# Side-chain replacements in a nanobody designed against HisF

The target is HisF, a subunit of imidazole glycerol phosphate synthase from *Xylella fastidiosa*: MLSRRIIPCLDVRDGRVVKGVKFRDHVDMGDIVELALRYRDHGADELVFYDIGASPQGRSVDYRWVERVARLIDIPFCVAGGIGEVETARAVLHAGADKISINSPALRQPALISALAEAFGVQCVVVGIDSIREADGQWRVRCNTGDPDKTQALPLRTLDWIVEAQRLGAGEIVLNCMDSDGVRCGYDIAQLSQARALCQVPLVASGGAGDMQHFADVFHKADVDGALAASVFHSGAISIPGLKQFLREQQIEVRDV

The starting binder is a 122-residue nanobody: EVQLVESGGGVVQPGGSLRLSCAASGFKFDSSFPYWYRQAAGIERELIASILLTGLIFYADSVKGRFTISRDNSENTMYLQMNSLRAEDTGLYYCVKLNSLQRESKDGFLVWGQGTLVTVSS

Predicted starting complex, target first:
Amino acid sequence: MLSRRIIPCLDVRDGRVVKGVKFRDHVDMGDIVELALRYRDHGADELVFYDIGASPQGRSVDYRWVERVARLIDIPFCVAGGIGEVETARAVLHAGADKISINSPALRQPALISALAEAFGVQCVVVGIDSIREADGQWRVRCNTGDPDKTQALPLRTLDWIVEAQRLGAGEIVLNCMDSDGVRCGYDIAQLSQARALCQVPLVASGGAGDMQHFADVFHKADVDGALAASVFHSGAISIPGLKQFLREQQIEVRDV
Amino acid sequence: EVQLVESGGGVVQPGGSLRLSCAASGFKFDSSFPYWYRQAAGIERELIASILLTGLIFYADSVKGRFTISRDNSENTMYLQMNSLRAEDTGLYYCVKLNSLQRESKDGFLVWGQGTLVTVSS
Repeated sequence: MLSRRIIPCLDVRDGRVVKGVKFRDHVDMGDIVELALRYRDHGADELVFYDIGASPQGRSVDYRWVERVARLIDIPFCVAGGIGEVETARAVLHAGADKISINSPALRQPALISALAEAFGVQCVVVGIDSIREADGQWRVRCNTGDPDKTQALPLRTLDWIVEAQRLGAGEIVLNCMDSDGVRCGYDIAQLSQARALCQVPLVASGGAGDMQHFADVFHKADVDGALAASVFHSGAISIPGLKQFLREQQIEVRDV
Repeated sequence: EVQLVESGGGVVQPGGSLRLSCAASGFKFDSSFPYWYRQAAGIERELIASILLTGLIFYADSVKGRFTISRDNSENTMYLQMNSLRAEDTGLYYCVKLNSLQRESKDGFLVWGQGTLVTVSS
């Protein structure tokens, strides 16, 4: 049995971790490396940095923070946000990121998945998916999820997009189940189980984590390869060492702290 | 100037067949997510079929086994072959694609054709 991955997600702006409303006391602006080392020391298996400060206007994006992180941490990490073309991904991977993740750019230009896989290998390409259950019972892809007035379900069915993204060259899928996101009532087991059946590549659960049992449930019931969370880790509601102890007691294989 | 122009609608008897076409300009079908929708009078528009870049196809349960979606990339045209037509297939059939996902678009995320009418009656 391969070890399951516990993956904190950090929002980054201009090389600094952005203080969220519920992100308390532990984050100093400009200290992305300190927080990354803290999560590494606490036993995170991977990190995801979501760069919310990347300018779509085409300002020169400074990836020196990626270099700093890569120099100092010894766990894999993924950079997401603002990657709309092959040359941007090249800069991020050259700076030392292990993987890159795309969401909206893949929806705008699905062939970008294939271009990235061809240039860097499928193992470097993560496709992030925001999904919501519609009134007709179908899960559909959402875009512009950061703006409630602009968010719209696309006709694109989530399960079809998962298959399509893999056919185009995605090496990993991160499925964010929006109905569960921020609710802290658990990961969407039903959706993740169906996604699991369609994934030939690693599947990472996102959306709904609120306590340690939620992690055990998603690993046991949906057989995902990893679980991504942000607020429960940043707030201190769940410590990664405590979570890993709990998971091992539940017979879930995780890498030692 | 994205345009979608449907054709091939008409009047047909139950059990008959029609082939709808959607000619596209301003974009390529092999780089986008096109769809067929239909709308019967007084009913919400229904997504009935799609074909994705890799050839992955979706059909609504109401048409599965009777309708076939396809595309011709050299002609930039999408097709819907409709067989074993029933009275409940009567409606306006639309060719639809995802917009470029521009946040400020007044047209939302979908670009619609004008529709082609299919009438299934004796």

The site combines helices and loops. The target's Pro110, Leu156 and Trp161 form a hydrophobic patch under the binder's Phe33, in CDR1. CDR2 lies against the helix bearing Asp160, Glu164 and Arg167, while CDR3 reaches the target's Arg108 and loop residues from Cys143 to Pro155. Numbering is sequential along each chain, with no antibody scheme applied.

Nothing here is measured: the structures are predictions, and each outcome reflects how a model rates the interface. Each mutant is compared with the parent, the best design up to that point.

## Q102E

Q102E scores level with the parent and is not kept. The binder's Gln102, in CDR3, has no stable contact with HisF, whereas glutamate lies against the target's Arg108 and forms a salt bridge. The charges match, but the cost of taking water away from them may cancel the benefit.

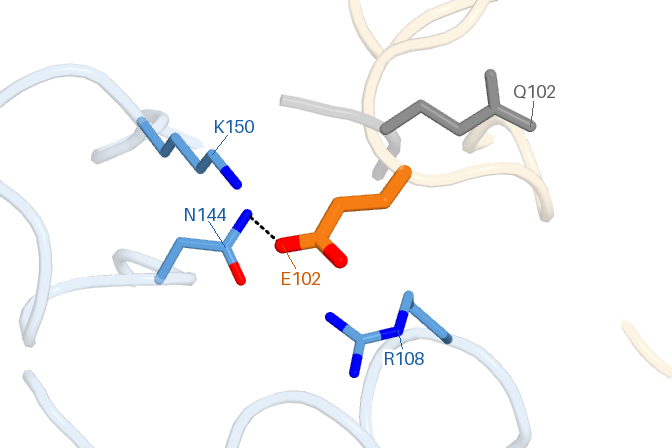
Q102E, with the old side chain in gray, the new one in orange and the target's Arg108, Asn144 and Lys150 in blue. Only one of the repeated predictions is pictured each time, with dashes for its possible hydrogen bonds; only those that persist from model to model count as bonds in the text.

## L53R

L53R scores far below the parent. In CDR2, Leu53 hydrogen-bonds through its backbone to the target's Glu164. Arginine could in principle keep that bond, yet the mutant cannot be placed reliably on HisF. Perhaps a long, charged side chain is a poor match for the target's nearby Pro110, Ala111 and Leu168.

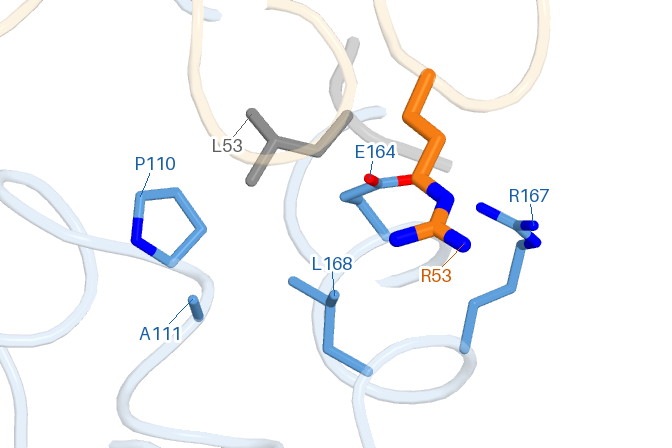
L53R beside the target's Pro110, Ala111, Glu164, Arg167 and Leu168.

## T54Y

With T54Y, the design falls far below the parent. The binder's Thr54 hydrogen-bonds to the target's Glu164 through both backbone and side chain, bonds to Arg167 too, and nestles against these two and Leu168. Tyrosine leaves no trustworthy pose. It also has a hydroxyl, but at the end of a ring probably too large for this spot.

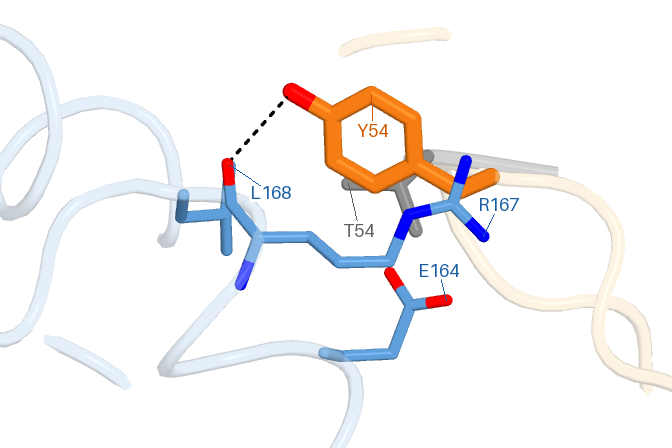
T54Y with the target's Glu164, Arg167 and Leu168.

## L52R

The L52R mutant scores far below the parent. Leu52 of CDR2 rests against the target's Leu156 and Glu164, and with arginine the binder's placement becomes uncertain. Although the glutamate might look like a partner for a positive charge, the result suggests that nonpolar packing matters more here.

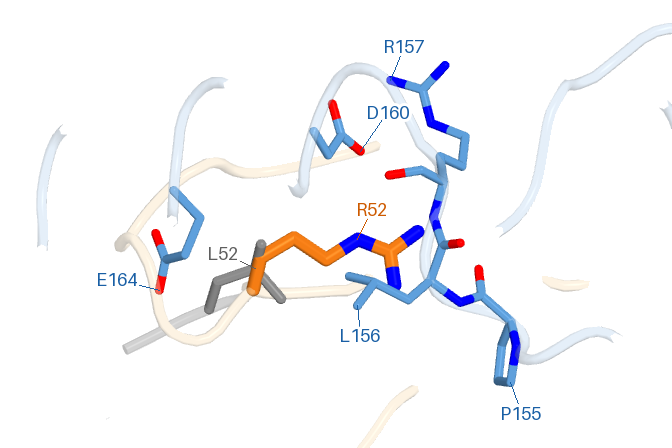
L52R laid onto the parent's pose, near the target's Leu156, Arg157, Asp160 and Glu164.

## Y35S

Y35S puts the score far below the parent's. Tyr35, in CDR1, lies against the target's Pro155, and the serine mutant has no well-defined pose. Aromatic rings pack well on proline, so the likely cause is the loss of a surface that serine is too small to supply.

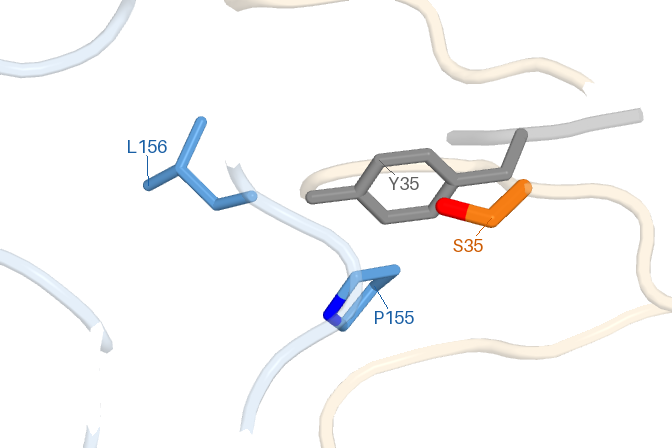
Y35S next to the target's Pro155 and Leu156.

## F58N

F58N scores below the parent, which remains the starting design. Phe58 of CDR2 leans on the target's Arg157. Asparagine keeps that contact and adds hydrogen bonds to Arg157 and Asp160, but the pose shifts. The new bonds apparently fail to make up for losing a broad aromatic face against arginine.

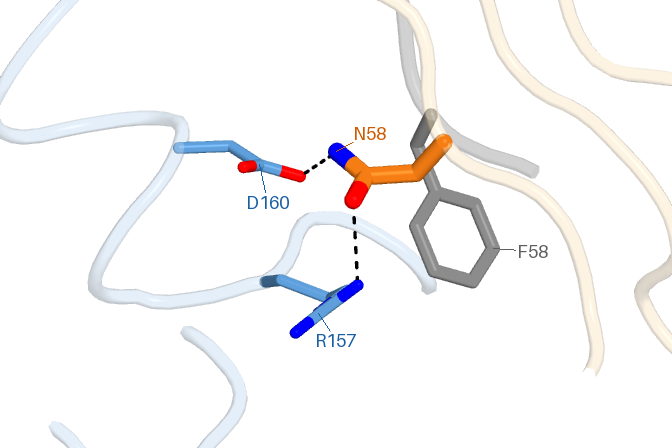
F58N with the target's Arg157 and Asp160.

## S100V

S100V scores far above the parent and is carried forward. Ser100, in CDR3, only grazes the target's Arg108, while valine settles against Leu107, Arg108 and Cys143. Elsewhere, the binder's Phe33 now reaches the target's Leu107, and the binder's Glu104 meets the target's Lys150. A compact hydrophobic branch seems to fill space that serine leaves open, and may help seat the loops.

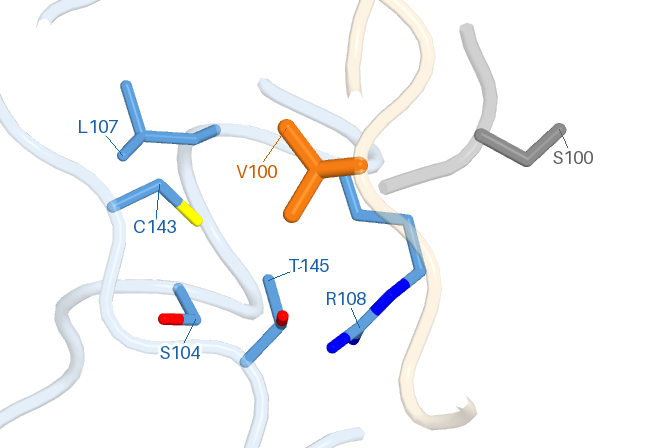
S100V among the target's Ser104, Leu107, Arg108, Cys143 and Thr145.

## L52F

L52F scores about the same as the Val100 parent, so leucine stays. Phenylalanine preserves the contacts with the target's Leu156 and Glu164 and adds Asp160. The binder's Leu53 and Leu56 also pick up the target's Ala111 and Glu164, respectively. There appears to be room for a larger hydrophobe, though the extra contact brings no gain.

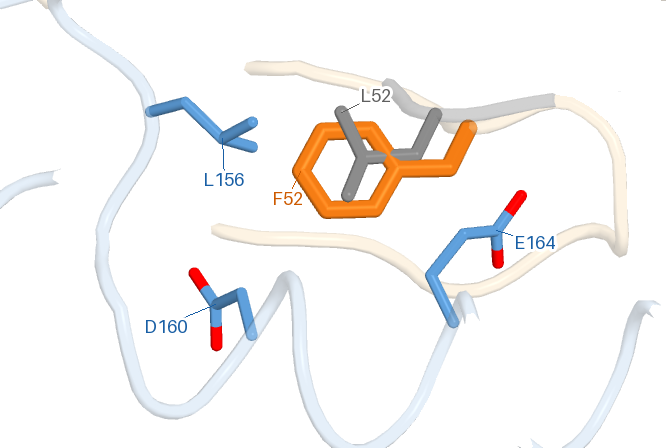
L52F beside the target's Leu156, Asp160 and Glu164.

## Q102E with Val100

Repeating Q102E on this parent leaves the score essentially unchanged, and glutamine is retained. The binder's Gln102 now already touches the target's Arg108, and glutamate adds a salt bridge to that contact. In neither background does the ion pair improve predicted binding.

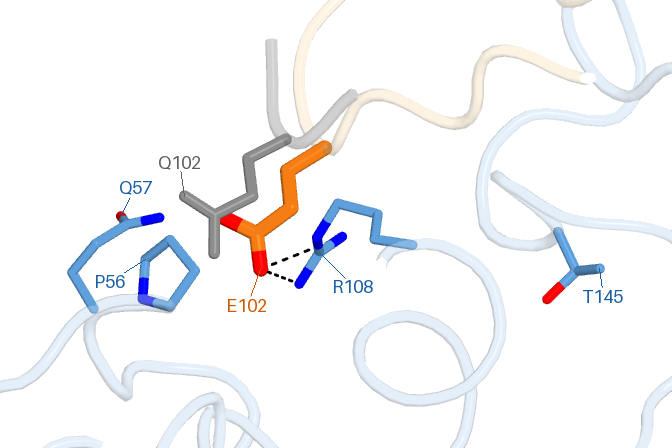
Q102E with the target's Pro56, Gln57, Arg108 and Thr145.

## R103S

R103S scores on a par with the parent and is set aside. Arg103 of CDR3 makes no lasting contact with HisF, and serine merely brushes the target's Lys150. Removing so much bulk and charge to no effect suggests that this side chain contributes little to the interface.

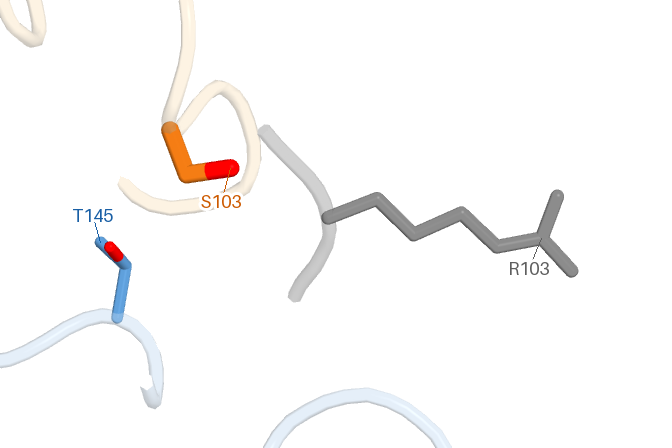
R103S near the target's Thr145, with the parent laid onto the mutant's pose.

## L52R with Val100

L52R again lands far below the parent. Replacing the leucine that sits against the target's Leu156 and Glu164 leaves no dependable pose, even with Val100 in the binder. Since phenylalanine is tolerated, charge is a likelier culprit than size alone.

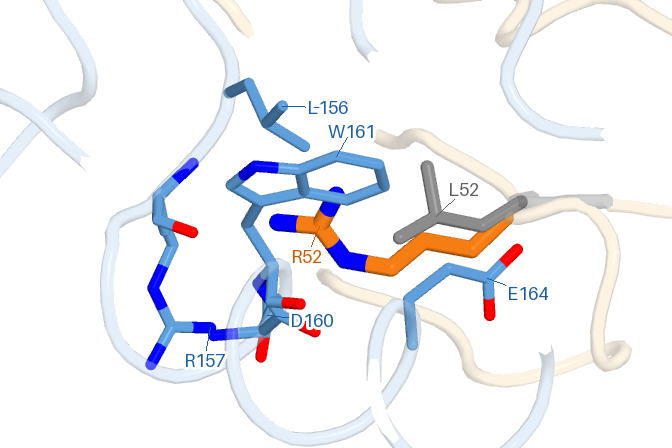
L52R superposed on the parent's pose, with the target's Leu156, Arg157, Asp160, Trp161 and Glu164.

## V100Y

V100Y scores below the parent, and valine stays. Tyrosine still contacts the target's Arg108 and Cys143 and gains a hydrogen bond to Asn144, but gives up Leu107. The binder's Phe33 also loses the target's Leu107, and its Glu104 parts from the target's Lys150. With serine seemingly too small and polar, and tyrosine too bulky, the position appears to reward a close hydrophobic fit.

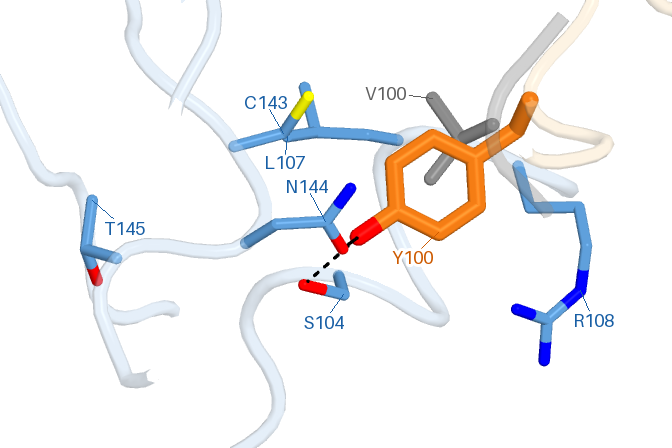
V100Y among the target's Leu107, Arg108, Cys143 and Asn144.

## T54S

T54S drops the score far below that of the parent. Serine keeps both kinds of hydrogen bond to the target's Glu164, but loses the bond to Arg167 and the packing against Glu164, Arg167 and Leu168. Only a methyl group is missing. It probably both fills space against the helix and orients the hydroxyl, a fit that neither serine nor tyrosine reproduces.

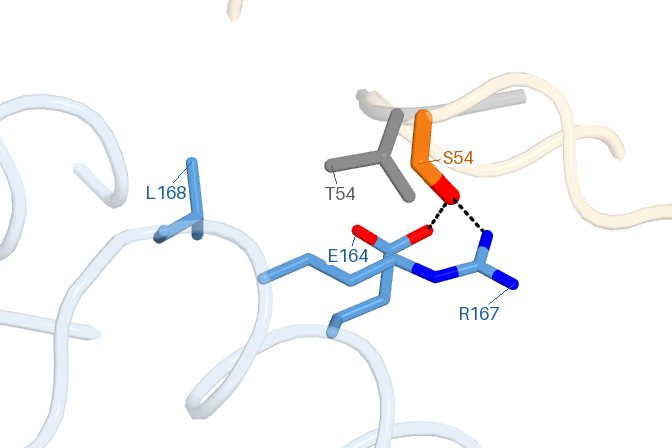
T54S beside the target's Glu164, Arg167 and Leu168.

## L101P

L101P scores above the parent and is kept. In this parent, Leu101 of CDR3 hardly reaches the target's Arg108. With proline, the backbone at this position hydrogen-bonds to the target's Arg108 and Thr145, although the binder's Glu104 loses the target's Lys150. Proline has no amide hydrogen, so its carbonyl must be the acceptor, and the ring may hold the loop in a shape that presents it well.

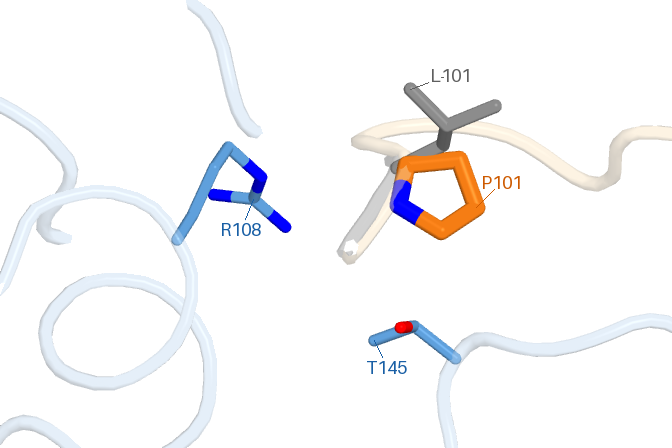
L101P with the target's Arg108 and Thr145.

## S100V + L101P

The best design carries S100V + L101P, scores far above the start and has a confidently predicted interface.

Its sequence is: EVQLVESGGGVVQPGGSLRLSCAASGFKFDSSFPYWYRQAAGIERELIASILLTGLIFYADSVKGRFTISRDNSENTMYLQMNSLRAEDTGLYYCVKLNVPQRESKDGFLVWGQGTLVTVSS

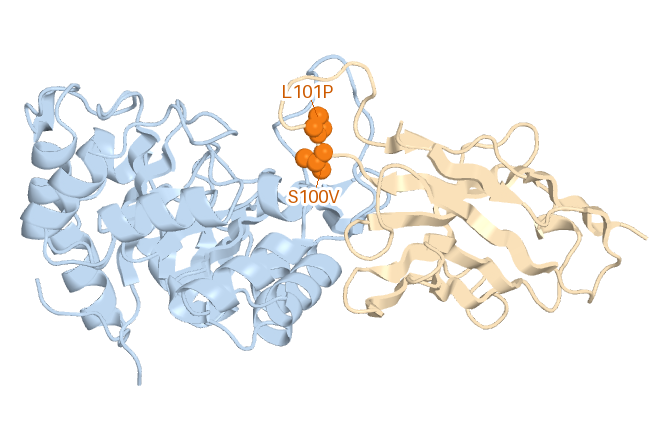
The whole final complex, with HisF in pale blue, the nanobody in pale orange and the side chains from S100V + L101P as orange spheres.

## What HisF asks of a binder

Against the target's Glu164 and Arg167, the predictions favor threonine at binder position 54, where it combines hydrogen bonding with close packing. Beside it they favor nonpolar side chains: leucine or phenylalanine at 52 and leucine at 53. Aromatic rings suit positions 35 and 58, facing the target's Pro155 and Arg157. The binder's Phe33 and Phe109 also pack broadly, though no mutant tests them.

In CDR3, the preference is for a small, branched hydrophobe at 100, against the target's Leu107, Arg108 and Cys143, followed by proline at 101.

The modelled results argue against arginine at binder positions 52 and 53, serine or tyrosine at 54 and 100, and small polar residues in place of the rings at 35 and 58. Adding a charge at 102 or removing one at 103 makes little difference. At this site, the predictions favor well-fitted shapes over extra side-chain hydrogen bonds or salt bridges.